Scientist: The target is a DUF2027 domain-containing protein from Chitinophagaceae.

Its sequence: MIKFSELKQGDYVIAEYEGSRREGEVVRLNGDEKQVCVETEVQEFWYEPDDLYPIPMSDEAMKNLNFSKEIMPDGVVKYKKGSFRMVIPKEGDFSVVEMWYREDRRDHPDVHYVHQLQNHYLQMTKVHLTKEVMA

The starting minibinder: SRRRELFRALRRARRGSGPSPYVAQFANSALIALDDPARGERLFERSVEELSAELARQGIDLERFRAFAREVFELLLRGDIDAAYALNERFVSQ

Computed backbone of the complex, before any changes:
């Protein structure tokens, strides 16, 4: 489950409704009622935070976010998008993450989930990280 | 406030006190319409179209359903929640 305070507009989450779970995007938040509006492929709907789940970091998640991937000779994996880079110690190991945007660096950011990556990316680049392919 | 009452209506419909999914969908569309009327209207109409396909298979009078759905949505937008529930109960009982 996700705390309401962790979410920002544009974050990707898993939304559960009537036993079905679907990935979606946070399109609006209501702080007074602690409600989250999530757009999935099938609907835009208001959810309780208890019905929202984080998307785990993974190689597939990085691919879906349009990162390019480079595996270094020593086994280190680098994910790159423009001037932003994310480095993990070996394939599949998202427990230790280093992030760069140009010369700005973050060591050991608390990133276990896609929405956490999106929030760090936004803070560092001032651009929302999305699944959309930029022309 | 109207927004708070709509969220209560949405939560009430989800808990199955009135087991019809119609109120949840229409309350949700009304909530979106409070922020963006055109978007709320489009989502309402999409919901009606999707529900109509299923209800046609069940033999439900689609003209009657569409009229019911429109009236519930308009009542919810005005904040007349009790009237919306009364109408929903009447439709479901028939």

All structures and binding effects here are computed estimates, untested by experiment.

Should I prioritize R14M with A24F when choosing which binders to make?

Colleague: No, predicted binding falls sharply. Arg14, on the binder's first helix, packs against target Phe45 and hydrogen-bonds to the backbone of target Trp46. Methionine gives up both and rests on target Tyr17. On the second helix, Phe24 presses against Tyr17 and Phe45, which alanine only grazes. Binder Arg15 gains a salt bridge to target Asp51, but binder Leu10 and Arg4 lose packing. Either mutation could be responsible.

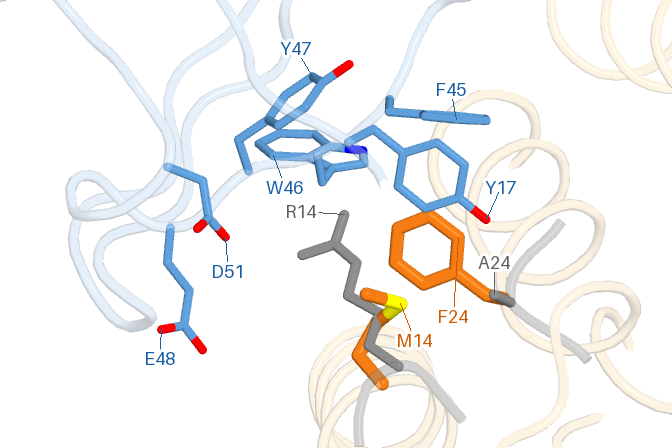
R14M and A24F near target Tyr17, Phe45 and Trp46, with old side chains gray, new ones orange and target residues blue. These views use one predicted model apiece and draw its polar contacts as dashes; the text goes by what most predictions agree on, which may be fewer bonds.

Scientist: What would you expect D35Q with R39W to do to binding strength?

Colleague: Probably weaken it greatly. In the incumbent, still the starting design, second-helix Asp35 forms a salt bridge with target Arg28, while third-helix Arg39 pairs with target Glu39 and Glu44. Both charges disappear, and the candidate cannot be placed reliably on the target.

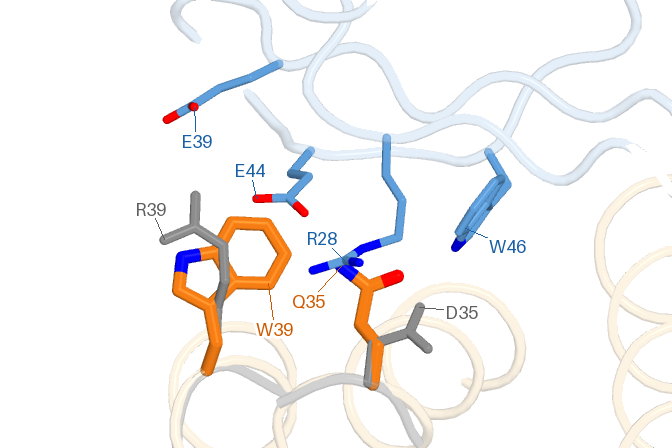
D35Q and R39W overlaid on the incumbent's pose, near target Arg28, Glu39 and Glu44.

Scientist: How do L31V and I32E alter recognition of the target?

Colleague: Predicted recognition worsens badly, with no dependable binding arrangement. On the second helix, Leu31 lies against target Trp46, and Ile32 against target Cys37 and Glu44. Valine may be too short, and glutamate may be repelled by Glu44.

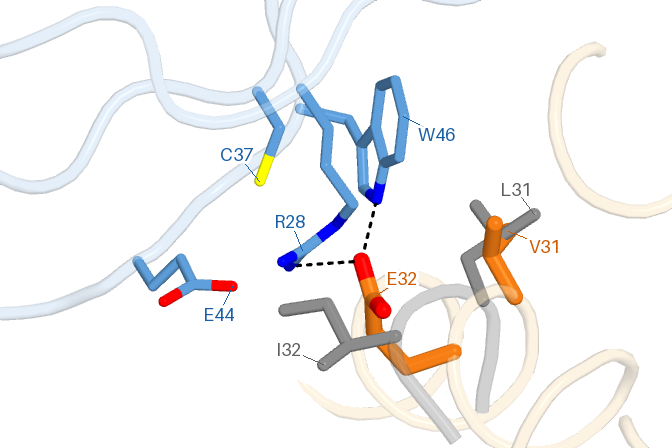
L31V and I32E near target Cys37, Glu44 and Trp46.

Scientist: With F7S and R39N, is binding tightened or loosened?

Colleague: Much loosened, by the look of the prediction. First-helix Phe7 nestles against target Asn30, Glu33, Gln35 and Trp46, a surface serine is too small to cover. Asparagine also removes binder Arg39's charge. The candidate's position is uncertain, so both explanations are inferences.

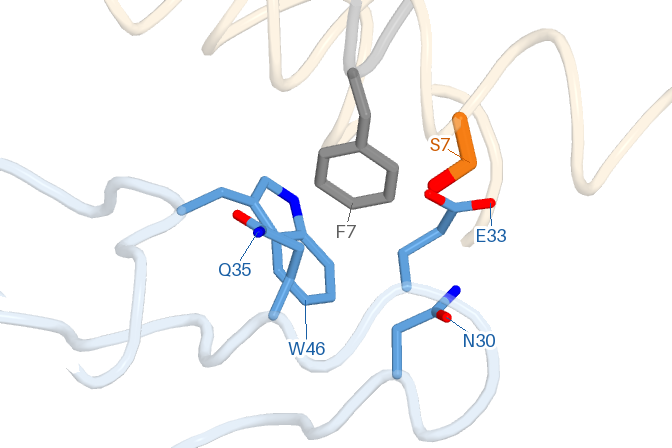
F7S overlaid on the incumbent's pose, near target Asn30, Glu33, Gln35 and Trp46.

Scientist: Would the binder bind better or worse after Q25V and L31F?

Colleague: Far worse, the prediction suggests. Second-helix Gln25 only brushes target Tyr17, Gln43 and Phe45, and valine removes its polar tip. Phenylalanine may be too bulky where binder Leu31 meets target Trp46, but no trustworthy complex emerges to show that.

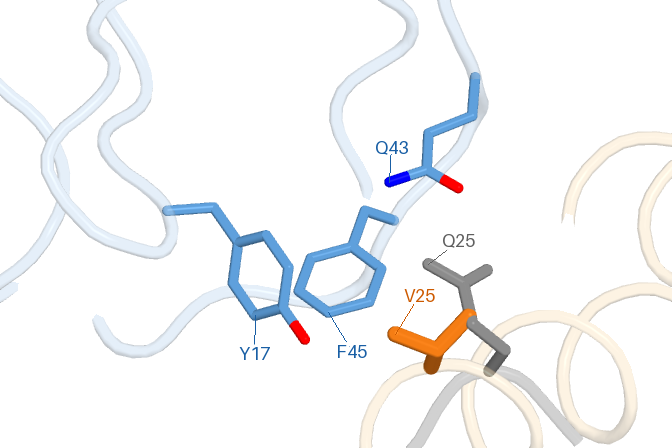
Q25V near target Tyr17, Gln43 and Phe45.

Scientist: Does F7L with D35E compromise recognition?

Colleague: Yes, severely in the model, which finds no convincing fit. Both mutations look conservative. However, leucine lacks binder Phe7's flat ring beside target Trp46, and glutamate extends the charge facing target Arg28 by one carbon. Shape may matter as much as chemical class.

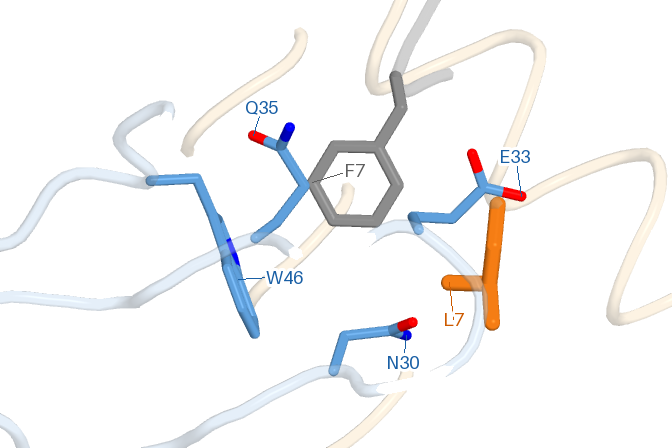
F7L overlaid on the incumbent's pose, near target Asn30, Glu33, Gln35 and Trp46.

Scientist: Should I prioritize R4H with A24V?

Colleague: No particular reason; predicted binding is about unchanged. On the first helix, His4 replaces arginine's salt bridge to target Glu33 with a hydrogen bond and keeps the packing. Binder Val24 reaches target Tyr17 and Phe45, while binder Leu10 and Leu43 lose packing. Gains and losses may cancel, and the incumbent stays.

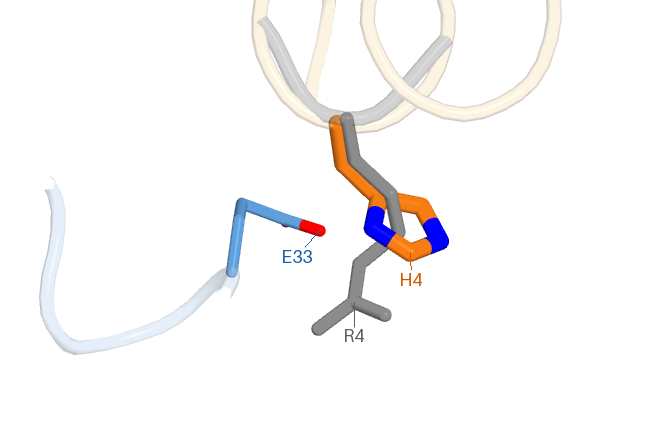
R4H beside target Glu33.

Scientist: What would you expect from R3K with F7Y?

Colleague: Probably weaker binding. First-helix Arg3 just skims target Asn30, and lysine makes no lasting contact. Binder Tyr7 keeps phenylalanine's packing and adds a hydrogen bond to Asn30. Yet binder Arg11 loses its salt bridge to target Glu33, and binder Asp35 and Leu43 lose packing. Accommodating the hydroxyl might disturb the wider fit.

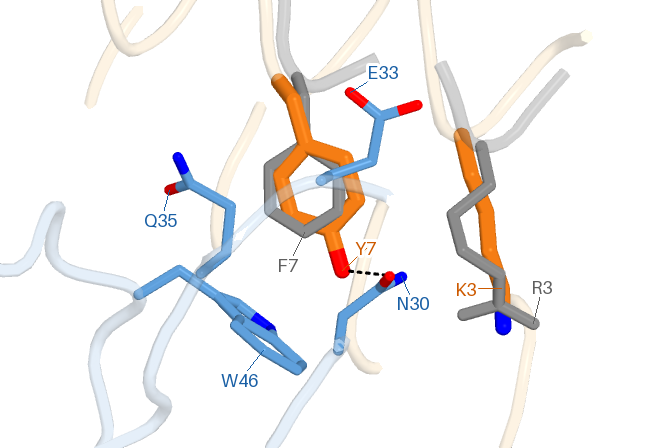
F7Y and R3K near target Asn30, Glu33, Gln35 and Trp46.

Scientist: How do L31A and R39D change recognition?

Colleague: It is predicted to deteriorate greatly, leaving the binder's placement unresolved. Alanine removes most of the side chain covering target Trp46. Aspartate puts a negative charge where binder Arg39 pairs with target Glu39 and Glu44, plausibly turning attraction into repulsion.

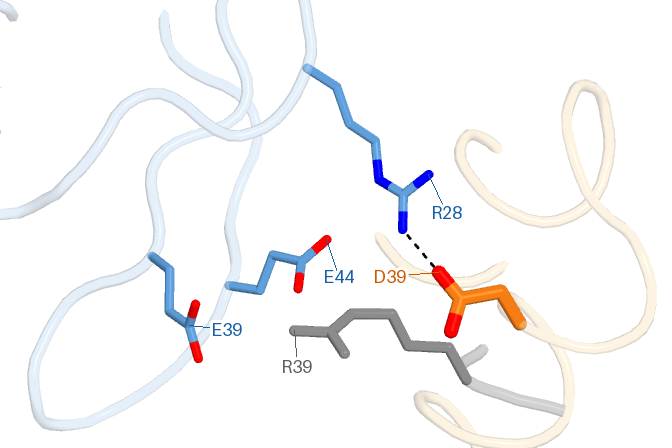
R39D near target Arg28, Glu39 and Glu44.

Scientist: With R3E and L10F, is binding tightened or loosened?

Colleague: Tightened, according to the prediction. First-helix Leu10 packs on target Phe45, whereas Phe10 reaches both Phe45 and Trp46. Binder Glu3, like the arginine, hardly meets target Asn30. Binder Gln25 gains a hydrogen bond to target Gln43, and binder Arg4 loses packing on target Glu33. Broader aromatic contact is the likelier explanation, though it isn't isolated. Both mutations carry forward into the new incumbent.

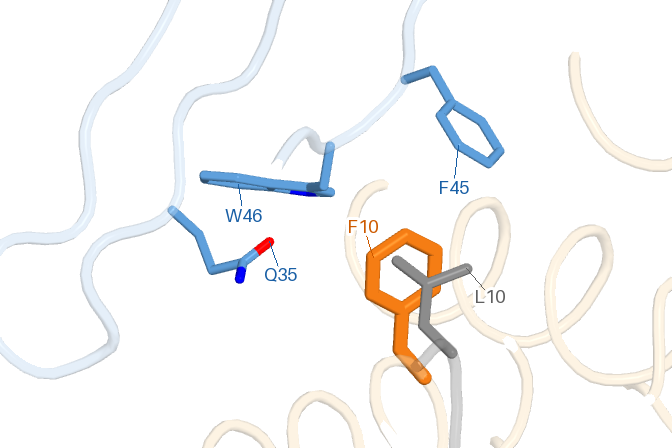
L10F near target Gln35, Phe45 and Trp46.

Scientist: Would it bind better or worse after R14M and L43V?

Colleague: Better, in the prediction. In this incumbent, Arg14 packs on target Tyr17 and Phe45, hydrogen-bonds to Trp46's backbone and forms a salt bridge with Asp51. Methionine keeps only the packing, which suits its flexible, nonpolar chain. Third-helix Val43, like leucine, scarcely touches target Glu44. Binder Arg46 gains packing on target Val42, while binder Gln25 loses its bond to target Gln43.

These contacts don't fully explain the gain. Since R14M also appears in the first candidate, its effect may depend on neighbors such as binder Phe10 or Phe24. Both mutations join the incumbent.

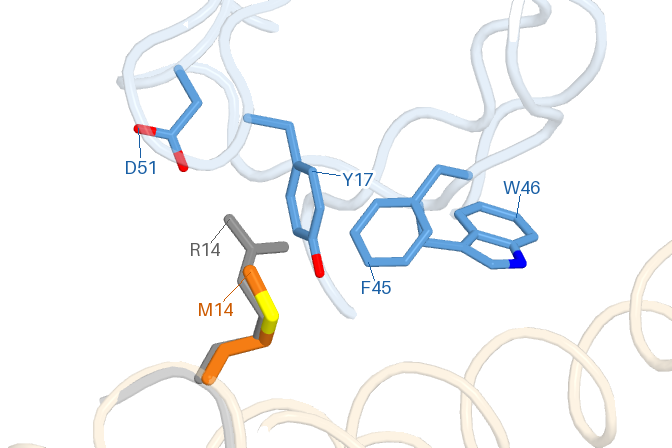
R14M near target Tyr17, Phe45, Trp46 and Asp51.

Scientist: Does A24Y with R39E compromise recognition?

Colleague: Yes, predicted recognition suffers heavily, and no credible complex forms. Tyrosine may crowd the spot where binder Ala24 grazes target Phe45. Glutamate replaces binder Arg39's salt bridge to target Glu44 with a likely repulsion.

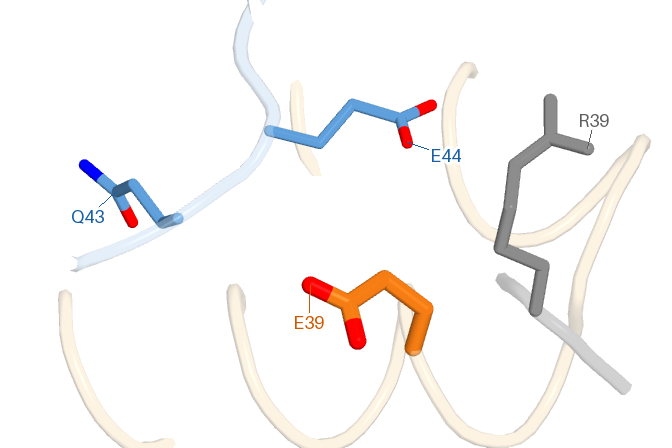
R39E near target Gln43 and Glu44.

Scientist: Should I prioritize R39M with V43A?

Colleague: No, expected binding falls. Binder Met39 is long like arginine but uncharged, and only brushes target Glu44. Binder Ala43 loses valine's faint contact with that residue. The missing salt bridge is the likelier cause, consistent with the other replacements of Arg39.

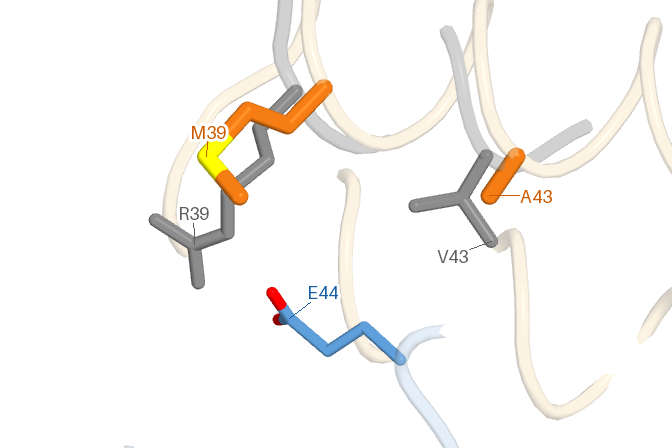
R39M and V43A beside target Glu44.

Scientist: What should R4L with R11F do to binding strength?

Colleague: Probably weaken it a great deal. Both first-helix arginines form salt bridges with Glu33, on a target loop. Leu4 hardly reaches it, and Phe11 finds no steady partner. Unlike the earlier histidine, neither side chain can hydrogen-bond to the carboxylate, which may explain the loss.

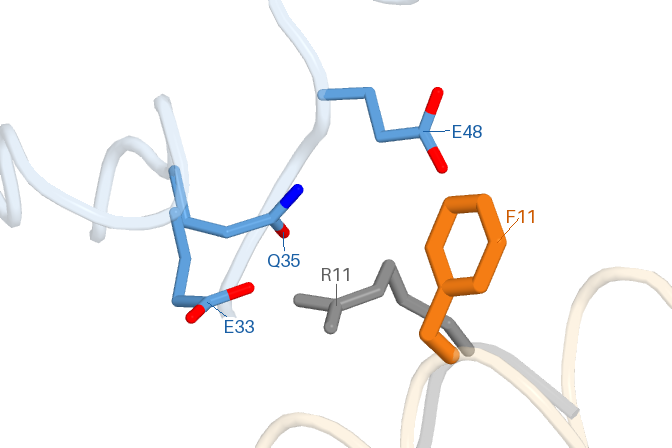
R11F near target Glu33, Gln35 and Glu48.

Scientist: How do E3D and F7D affect recognition?

Colleague: It becomes far poorer in the model, with no reliable placement. Binder Glu3 is peripheral, so I suspect position 7. Aspartate there removes the ring against target Trp46 and brings a negative charge near target Glu33.

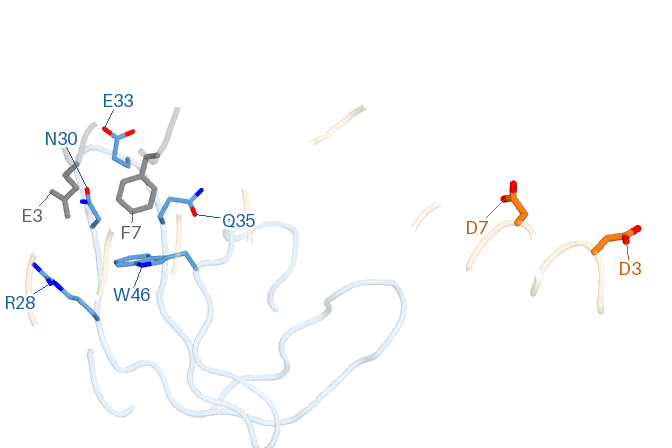
F7D and E3D overlaid on the incumbent's pose, near target Asn30, Glu33 and Trp46.

Scientist: With R15H and D35Q, is binding tightened or loosened?

Colleague: Seemingly neither, in the prediction. First-helix Arg15 has no stable target contact, and histidine only grazes target Glu48. Binder Gln35 loses aspartate's salt bridge but still packs on target Arg28, while binder Arg39 adds packing on target Glu44. That bridge looks dispensable here, pointing toward R39W as the problem in the second candidate, although the backgrounds differ. The incumbent stays.

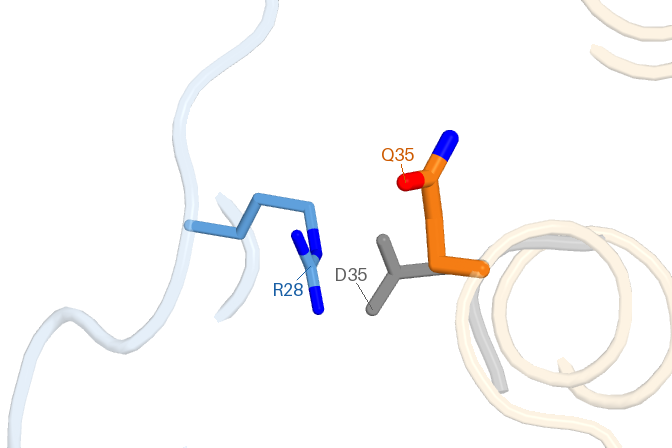
D35Q beside target Arg28.

Scientist: Which design comes out best overall?

Colleague: The incumbent carrying R3E, L10F, R14M and L43V. It is predicted to bind far better than the start, with a confidently modeled interface.

Its sequence: SRERELFRAFRRAMRGSGPSPYVAQFANSALIALDDPARGERVFERSVEELSAELARQGIDLERFRAFAREVFELLLRGDIDAAYALNERFVSQ

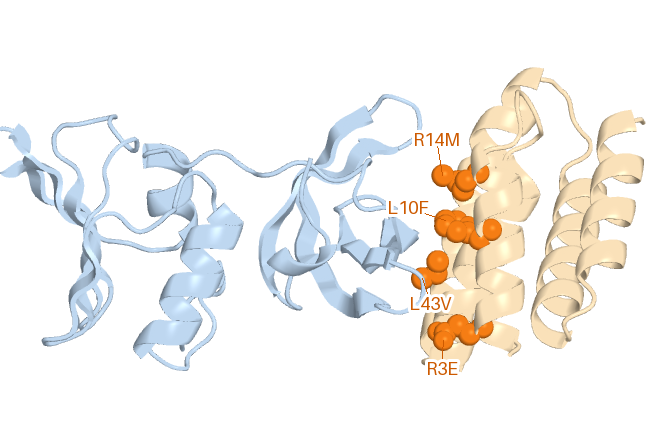
The final complex, with the target pale blue, the binder pale orange and side chains that differ from the start as orange spheres.

Scientist: What does this target want from a binder?

Colleague: The predictions favor nonpolar cover for the target's strand residues Tyr17, Phe45 and Trp46. Binder Phe7, Phe10, Met14 and Leu31 provide it, with Ile32 against target Cys37 and Glu44. Around them, the favored partners for target acids are positive: binder Arg4 and Arg11 at Glu33, and Arg39 at Glu44.

Binder Asn28 hydrogen-bonds to the backbone of target Glu44 and Trp46, and binder Arg46 to that of Glu41 and Val42, though neither is varied. Binder Gln25 bonds to target Tyr17. The predictions tolerate histidine at binder position 4, valine at 24 and glutamine at 35, each in one setting.

They disfavor replacing binder Phe7, Leu31 or Arg39, putting an aromatic ring at position 24, placing acids opposite target glutamates, and leaving target Glu33 without polar partners. Because the mutations come in pairs, each single-position preference remains an inference.